Tuning a nanobody against a Methylobacterium DUF4174 protein

The target is a DUF4174 domain-containing protein from an unclassified Methylobacterium: MIRGFLLTMAVFLAGTGARAADDPLGAHRWAHRVVVISAPATDDSRLLAQRAALAALPDALRARDLVVLEAVGAEAPARRLRESLKLPPDTFRVVLVGKDGEAKRIAAEPLPVEALFSTIDAMPMRRDEAKRRGEIGR

The starting binder is a nanobody of 118 residues: QVQLVETGGGLVQAGGSLRLSCATSGFTYGDSRQGWYRQAPGKERELVASIGVLGGTKYADSVKGRFTISRDNAKNTISLEMNSLKPDDTAVYYCNIKLLIDDGRDNWGQGTQVTVSS

Modelled complex:
């Protein structure tokens, strides 16, 4: 039976919570890929489209350890997230951030989910993960 | 348009040091990955060091601990500090910018020769 506990030990040790307000992406490093949707307003049609497209595929996001973050409007959390990604404040952007904490792709329009997933699936780290989890074998 | 001009190459004895500089213009650093590549005669161009959009650095195994990449956004320069040089480091060194928006192409400087004598 399957109770071999794989400890996710590295995630629990370094004070990730202490830095969340100053480095909103740092808590995800080596744990998640992040797609950040930056938009100037809550009713931006590009934001709504991108959000809906990602929300329709929760299993595909989980398989890729992909978390969605939003930087919307002018409030301090949105400004800090945009600043950490060096994004302009009044335009729409989508940014894919890898587990290594680096930007991998930037789009000025909603990024089709197929393009997002193909970018992730081409990463060597993702290919190794899929093999270990039995998602691709042959 | 993106422009890249390398300087600082030359002839140096093994164990010596050089600092390469790349003057850059025509792009926004927040949209690009920057790096240094090199190409020796008869070999493929290879990554030496890079800096990502968010500031993370990567190095080829052969240069780790000896080379340091840096960038100065205010001065529009990308630098490669090369220490403990070996004859195997002899190559043309190229400054590179890859725009990440629009899945853009690599942009290259014309290169600067580094020759390390034994």
């Amino acid at each position: 039976m399957i109770r071999g506990f794989l400890l996710t030990m590295a995630v629990f040790l370094a004070g990730t919570g202490a830095r969340a307000a100053d480095d909103p992406l740092g808590a995800h490093r080596w744990a998640h890929r992040v797609v950040v949707i930056s938009a100037p307003a809550t009713d931006d049609s590009r934001l709504l489209a991108q959000r809906a497209a990602l929300a329709a595929l929760p299993d595909a996001l989980r398989a890729r350890d992909l978390v969605v973050l939003e930087a919307v409007g002018a409030e301090a959390p949105a400004r800090r997230l945009r600043e950490s990604l060096k994004l302009p404040p009044d335009t729409f952007r989508v940014v894919l951030v890898g587990k290594d904490g680096e930007a991998k792709r930037i789009a000025a329009e909603p990024l089709p989910v197929e393009a997002l997933f193909s970018t992730i699936d081409a990463m060597p780290m993702r290919r190794d993960e899929a093999k270990r989890r039995g998602e691709i074998g042959r | 348009q993106v422009q890249l001009v390398e300087t600082g190459g030359g002839l140096v004895q093994a164990g010596g040091s050089l600092r390469l500089s790349c003057a850059t213009s025509g792009f926004t650093y927040g949209d690009s990955r920057q790096g240094w590549y090199r190409q020796a005669p008869g070999k493929e161009r290879e990554l030496v060091a890079s800096i990502g959009v968010l500031g993370g650095t990567k190095y080829a195994d052969s240069v780790k601990g000896r080379f340091t990449i840096s960038r100065d956004n205010a001065k529009n320069t990308i630098s490669l500090e090369m220490n403990s040089l070996k004859p195997d480091d002899t190559a043309v060194y190229y400054c590179n910018i890859k725009l990440l928006i629009d899945d853009g192409r690599d942009n290259w400087g014309q290169g600067t020769q580094v020759t390390v004598s034994s």

Numbering runs sequentially along each chain and follows no antibody scheme. The target site includes a loop from Asp100 to Ala103, the strand residues Lys104 to Ile106, and helical Ser84 and Leu85 followed by Lys86. At the start, the binder's CDR2 loop lies against target Leu85, Glu102 and Ala103, while its CDR3 loop rests on Ala103, Lys104 and Ile106.

However believable they look, all structures and binding effects here are computed, not measured. Each trial makes one swap in the parent, the best binder so far.

What does p.Leu54Asn do in CDR2?

Prediction: The modelled interaction gets much weaker. Binder Leu54 rests against target Leu85 and Glu102, whereas the asparagine variant cannot be placed reliably. A short polar amide is probably a poor substitute for that hydrocarbon surface.

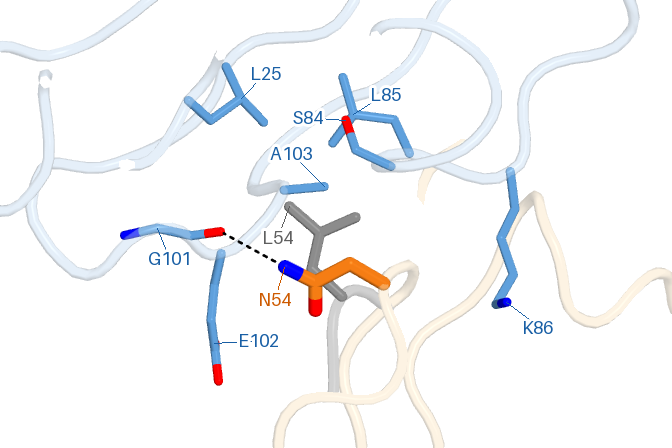
The p.Leu54Asn swap, with the old side chain gray, the new one orange, and target residues including Leu85 and Glu102 blue. Only one of the repeated predictions is pictured each time, with dashes for its possible hydrogen bonds; a bond that most other predictions lack is treated as absent in the text.

Next door, how does p.Gly55His fare?

Prediction: Predicted binding is far weaker. Binder Gly55 only grazes target Glu102, and with histidine no dependable arrangement emerges. The loop may need glycine's small size or backbone freedom here.

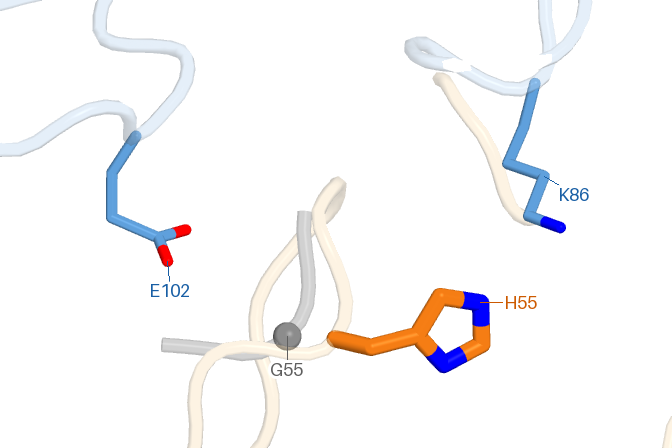
The p.Gly55His swap beside target Lys86 and Glu102.

What follows from p.Leu99Thr in CDR3?

Prediction: Predicted binding is about the same, and the parent keeps leucine. Neither side chain is in consistent contact with the target, which may be why the swap matters so little.

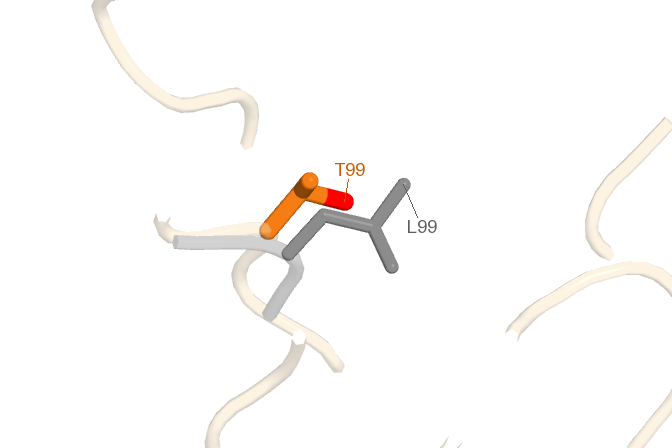
The p.Leu99Thr swap, with no target residue near enough to draw.

Back in CDR2, what comes of p.Leu54Arg?

Prediction: The modelled interaction gets stronger, and this variant becomes the parent. Arginine retains leucine's contacts with target Leu85 and Glu102, then reaches further to touch Leu25, form a salt bridge with Asp23 and hydrogen-bond to the backbone of Ser84 and Gly101. Its flexible hydrocarbon stem seems to do leucine's job while its charged tip finds polar partners. Nearby, binder Val53 now meets target Lys86, and the backbone of binder Gly55 bonds to target Glu102.

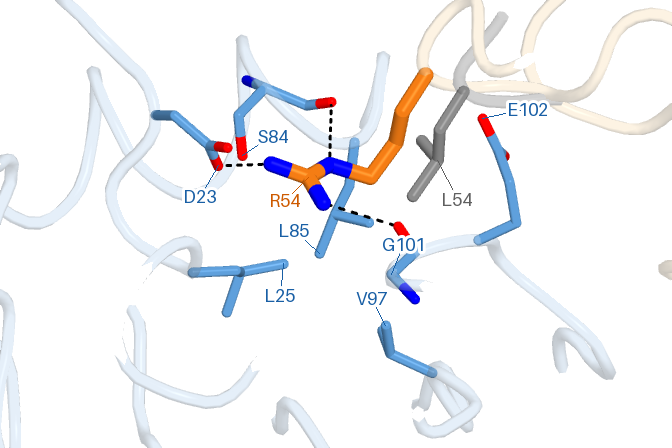
The p.Leu54Arg swap among target Asp23, Leu25, Ser84, Leu85, Gly101 and Glu102.

How does CDR3 respond to p.Leu100Ala?

Prediction: Predicted binding is much weaker. Binder Leu100 lies on target Ala103 and Ile106 and makes a main-chain hydrogen bond with the latter. The alanine variant has no trustworthy placement, suggesting that a methyl group is too small to hold the loop against this surface.

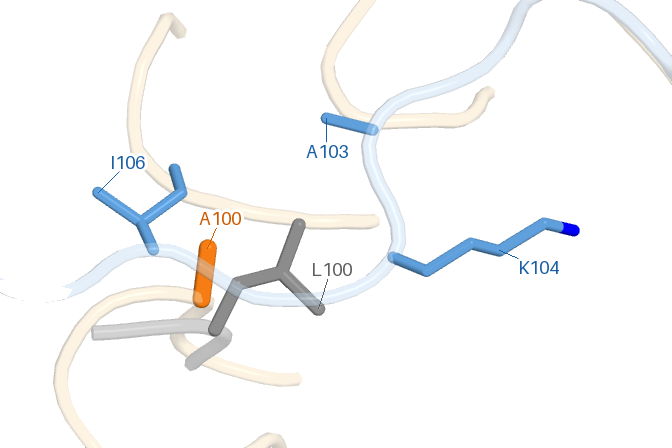
The p.Leu100Ala swap laid onto the parent's pose, near target Ala103, Lys104 and Ile106.

One residue along, what about p.Ile101Thr?

Prediction: The modelled interaction gets far weaker. Binder Ile101 presses against target Arg93 and Ile106, but with threonine the binder's position becomes uncertain. Threonine branches as isoleucine does, yet is shorter and more polar, so it probably cannot reproduce the fit.

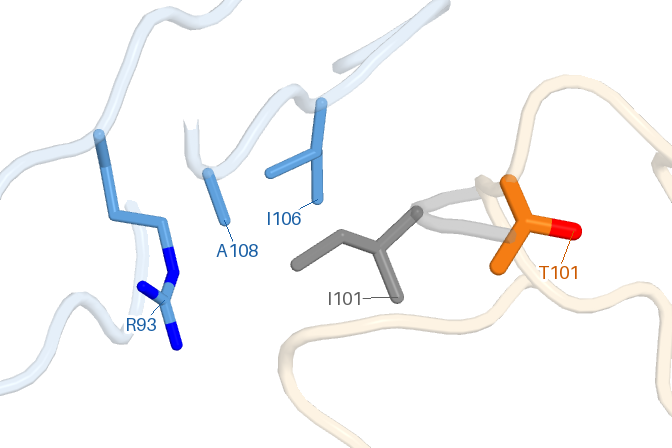
The p.Ile101Thr swap laid onto the parent's pose, near target Arg93, Ile106 and Ala108.

What happens with p.Gly55Pro in CDR2?

Prediction: Much weaker predicted binding results. Proline has no backbone NH, and it merely touches target Glu102 where glycine made a hydrogen bond. The binder shifts: its Val53 loses target Glu102 and Ala103, and its Arg54 loses the bond to target Ser84. New contacts, including a salt bridge from binder Arg33 to target Glu102, apparently do not compensate. As with histidine, the likely lesson is that this spot needs glycine.

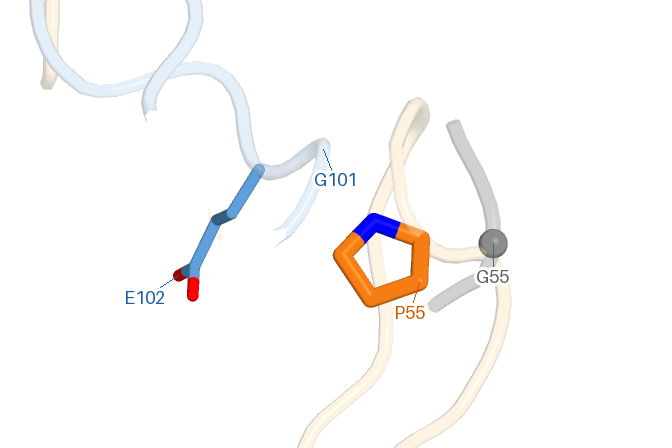
The p.Gly55Pro swap beside target Gly101 and Glu102.

At another CDR2 glycine, what is the effect of p.Gly52Tyr?

Prediction: Predicted binding is weaker. Tyrosine leans on target Glu102, which glycine hardly reached, but binder Val53 and Gly55 lose their backbone hydrogen bonds to that glutamate, and binder Arg54 stops packing against it. The ring seems to disturb more than it adds.

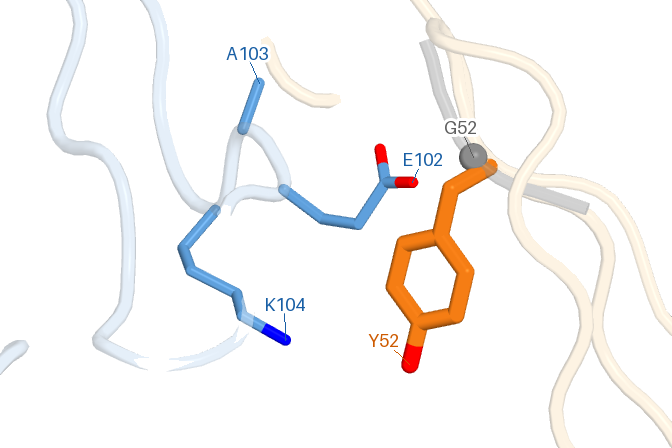
The p.Gly52Tyr swap near target Glu102, Ala103 and Lys104.

Returning to CDR3, how does p.Leu100Gln turn out?

Prediction: Here the modelled interaction gets much weaker. No credible arrangement replaces the one in which leucine covers target Ala103 and Ile106. Together with the alanine result, this suggests that the position needs both bulk and nonpolar character.

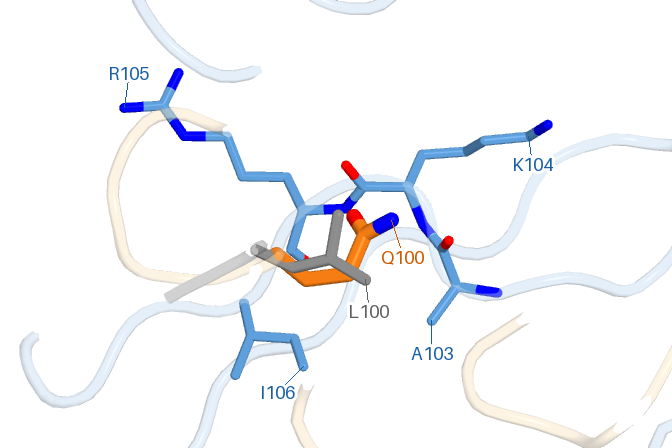
The p.Leu100Gln swap laid onto the parent's pose, along target Ala103 to Ile106.

What does p.Val53Leu bring about in CDR2?

Prediction: The modelled interaction is essentially unchanged, so valine stays. Leucine preserves the contacts with target Lys86 and Ala103 and the backbone hydrogen bond to Glu102, and also reaches Leu85. There appears to be room for a larger aliphatic group, but little reward for it.

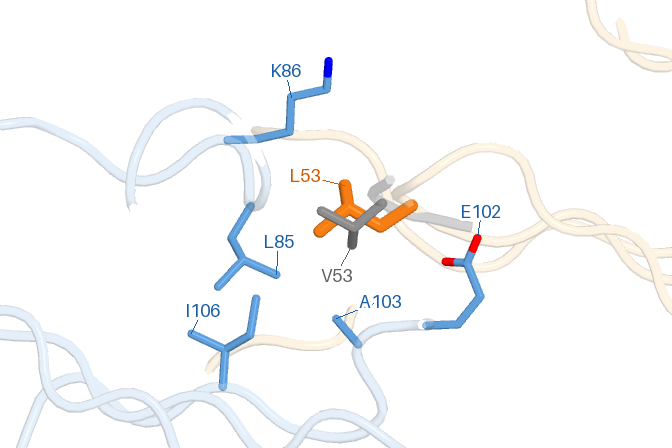
The p.Val53Leu swap among target Leu85, Lys86, Glu102 and Ala103.

Further along that loop, what about p.Gly56Ile?

Prediction: Predicted binding is stronger, and Ile56 joins Arg54 in the parent. Glycine offered only a backbone hydrogen bond to target Glu102. Isoleucine keeps it in this model and lays a side chain over target Gly101 and Glu102, so the gain plausibly comes from covering more of that loop.

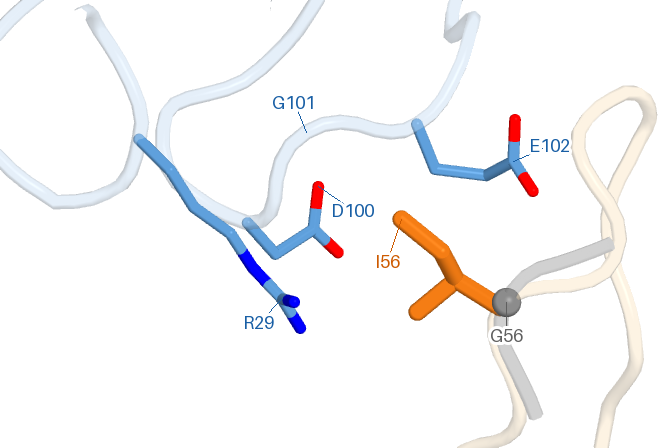
The p.Gly56Ile swap near target Arg29, Asp100, Gly101 and Glu102.

Over in CDR1, how does p.Gly30Lys play out?

Prediction: The modelled interaction gets stronger, so Lys30 is carried forward too. Glycine scarcely brushes target Lys86 and Ile106, while lysine settles against Lys86. Both lysines are positive, so any benefit from this contact probably comes through their hydrocarbon stems.

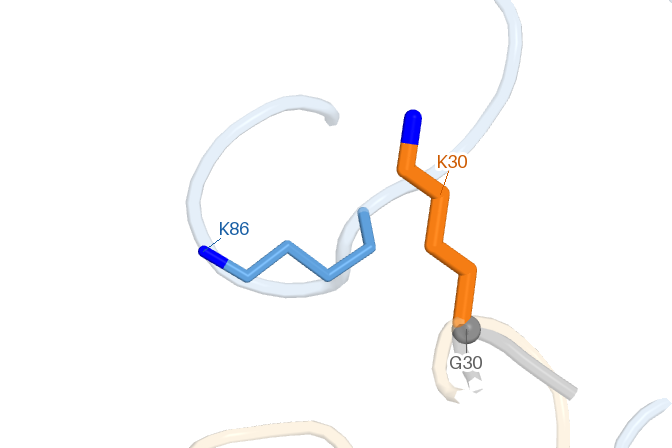
The p.Gly30Lys swap beside target Lys86.

What is the result of p.Arg54Tyr in CDR2?

Prediction: Predicted binding becomes far weaker. Arginine's network around target Asp23, Ser84, Gly101 and Glu102 disappears, and the binder takes a different pose, with tyrosine at target Ala49, Ala53, Pro110, Leu111 and Val113. A rigid ring may not fit a space that accepts the aliphatic chains of leucine and arginine.

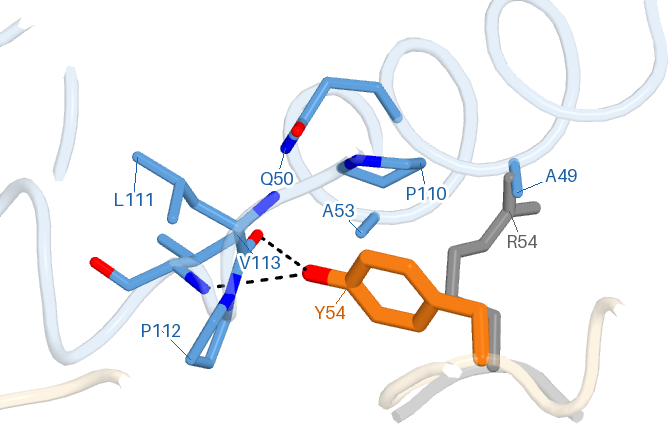
The p.Arg54Tyr swap with the parent laid onto the variant's pose, near target Ala49, Ala53, Pro110, Leu111 and Val113.

In CDR3, what does p.Ile101Glu do?

Prediction: With this swap the modelled interaction gets much weaker. Isoleucine's neighbor, target Arg93, could in principle pair with glutamate, yet the variant finds no convincing pose. As with threonine, a polar group seems unable to replace the packing against target Arg93 and Ile106.

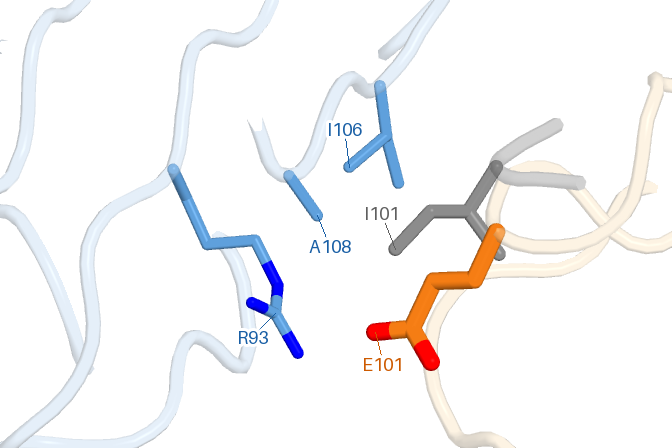
The p.Ile101Glu swap laid onto the parent's pose, near target Arg93, Ile106 and Ala108.

How does CDR2 take p.Val53Arg?

Prediction: Predicted binding is much weaker. Arginine hydrogen-bonds to the backbone of target Leu85 and Lys86 and touches Ile106, while binder Gly55 and Ile56 pick up backbone bonds to target Glu102, which come and go between models. However, valine's contact with target Ala103 is gone, and binder Lys30 parts from target Lys86. A long, positive side chain may be costly in a spot that suits valine or leucine, despite the added bonds.

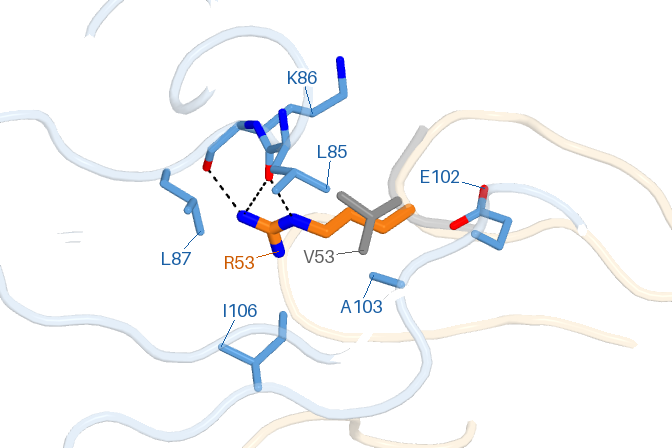
The p.Val53Arg swap among target Leu85, Lys86, Ala103 and Ile106.

What happens in CDR3 with p.Ile101Leu?

Prediction: The modelled interaction gets far weaker. Leucine still meets target Ile106 but trades Arg93 for Ala107 and Ala108, and binder Arg54 no longer packs against target Ser84. Since leucine and isoleucine are isomers, shape seems to matter here as well as nonpolar character.

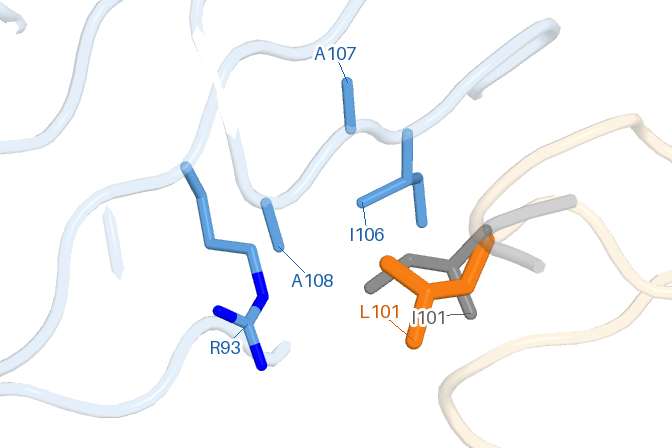
The p.Ile101Leu swap near target Arg93, Ile106, Ala107 and Ala108.

And the same exchange in CDR2, p.Ile56Leu?

Prediction: Predicted binding hardly moves, and the parent retains isoleucine. Both side chains cover target Gly101 and Glu102, suggesting that branching matters little here. The packing of binder Arg54 against target Ser84 is lost again, so that loss alone is unlikely to explain the previous trial.

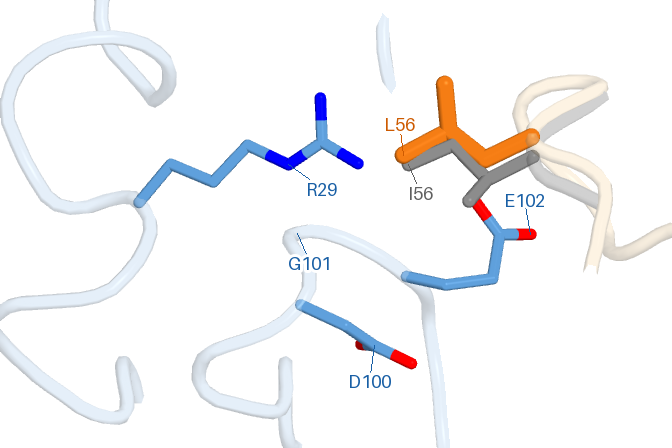
The p.Ile56Leu swap near target Arg29, Asp100, Gly101 and Glu102.

What comes of p.Asp31Phe in CDR1?

Prediction: The modelled interaction gets weaker. Aspartate only skims target Ile106, whereas phenylalanine lies against Lys86, Leu87 and Ile106. Binder Ile56 gains a backbone bond to target Glu102, but binder Lys30 loses target Lys86. The ring may displace a useful neighbor, though the contacts do not settle the cause.

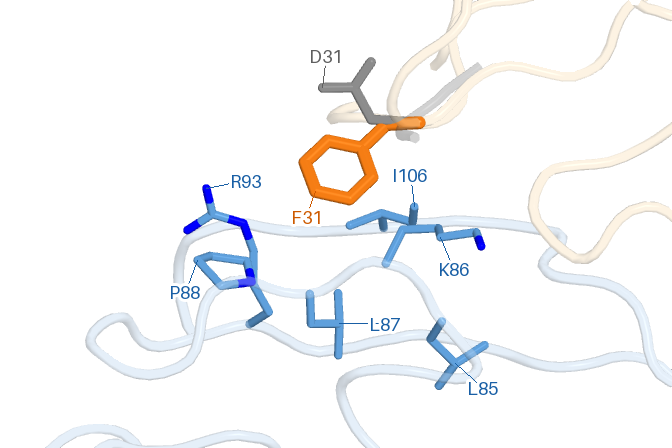
The p.Asp31Phe swap near target Lys86, Leu87 and Ile106.

The best design overall carries p.Gly30Lys/p.Leu54Arg/p.Gly56Ile. Its interface is modelled with confidence, and its predicted binding is far stronger than that of the starting nanobody.

Its sequence is: QVQLVETGGGLVQAGGSLRLSCATSGFTYKDSRQGWYRQAPGKERELVASIGVRGITKYADSVKGRFTISRDNAKNTISLEMNSLKPDDTAVYYCNIKLLIDDGRDNWGQGTQVTVSS

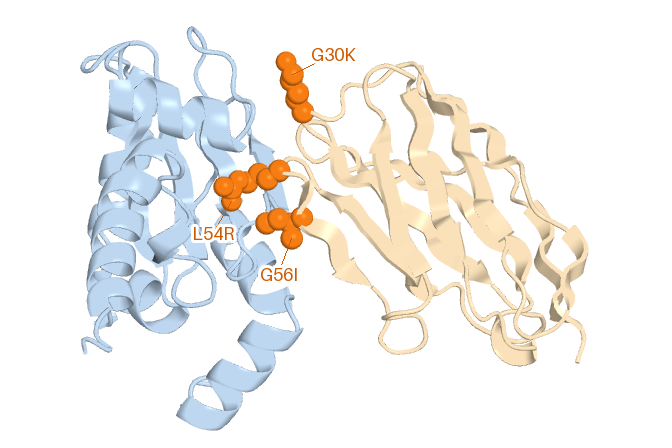
The whole final complex, with the target pale blue, the binder pale orange and the side chains of p.Gly30Lys/p.Leu54Arg/p.Gly56Ile as orange spheres.

Against this target, the predictions favor a CDR2 whose backbone hydrogen-bonds to target Glu102, with arginine at binder position 54 to lie along target Leu85 and reach Asp23. Around it, they favor valine or leucine at binder position 53, isoleucine or leucine at 56, and glycine at 52 and 55. In CDR3, binder Leu100 and Ile101 supply nonpolar packing around target Ile106, with isoleucine's particular shape preferred at 101. In CDR1, binder Lys30 is favored alongside target Lys86.

On the binder, the predictions argue against a short amide or an aromatic ring at 54, arginine at 53, histidine or proline at 55, large rings at 31 or 52, and smaller or polar side chains at 100 and 101. They tend to reward added contacts where the existing ones survive.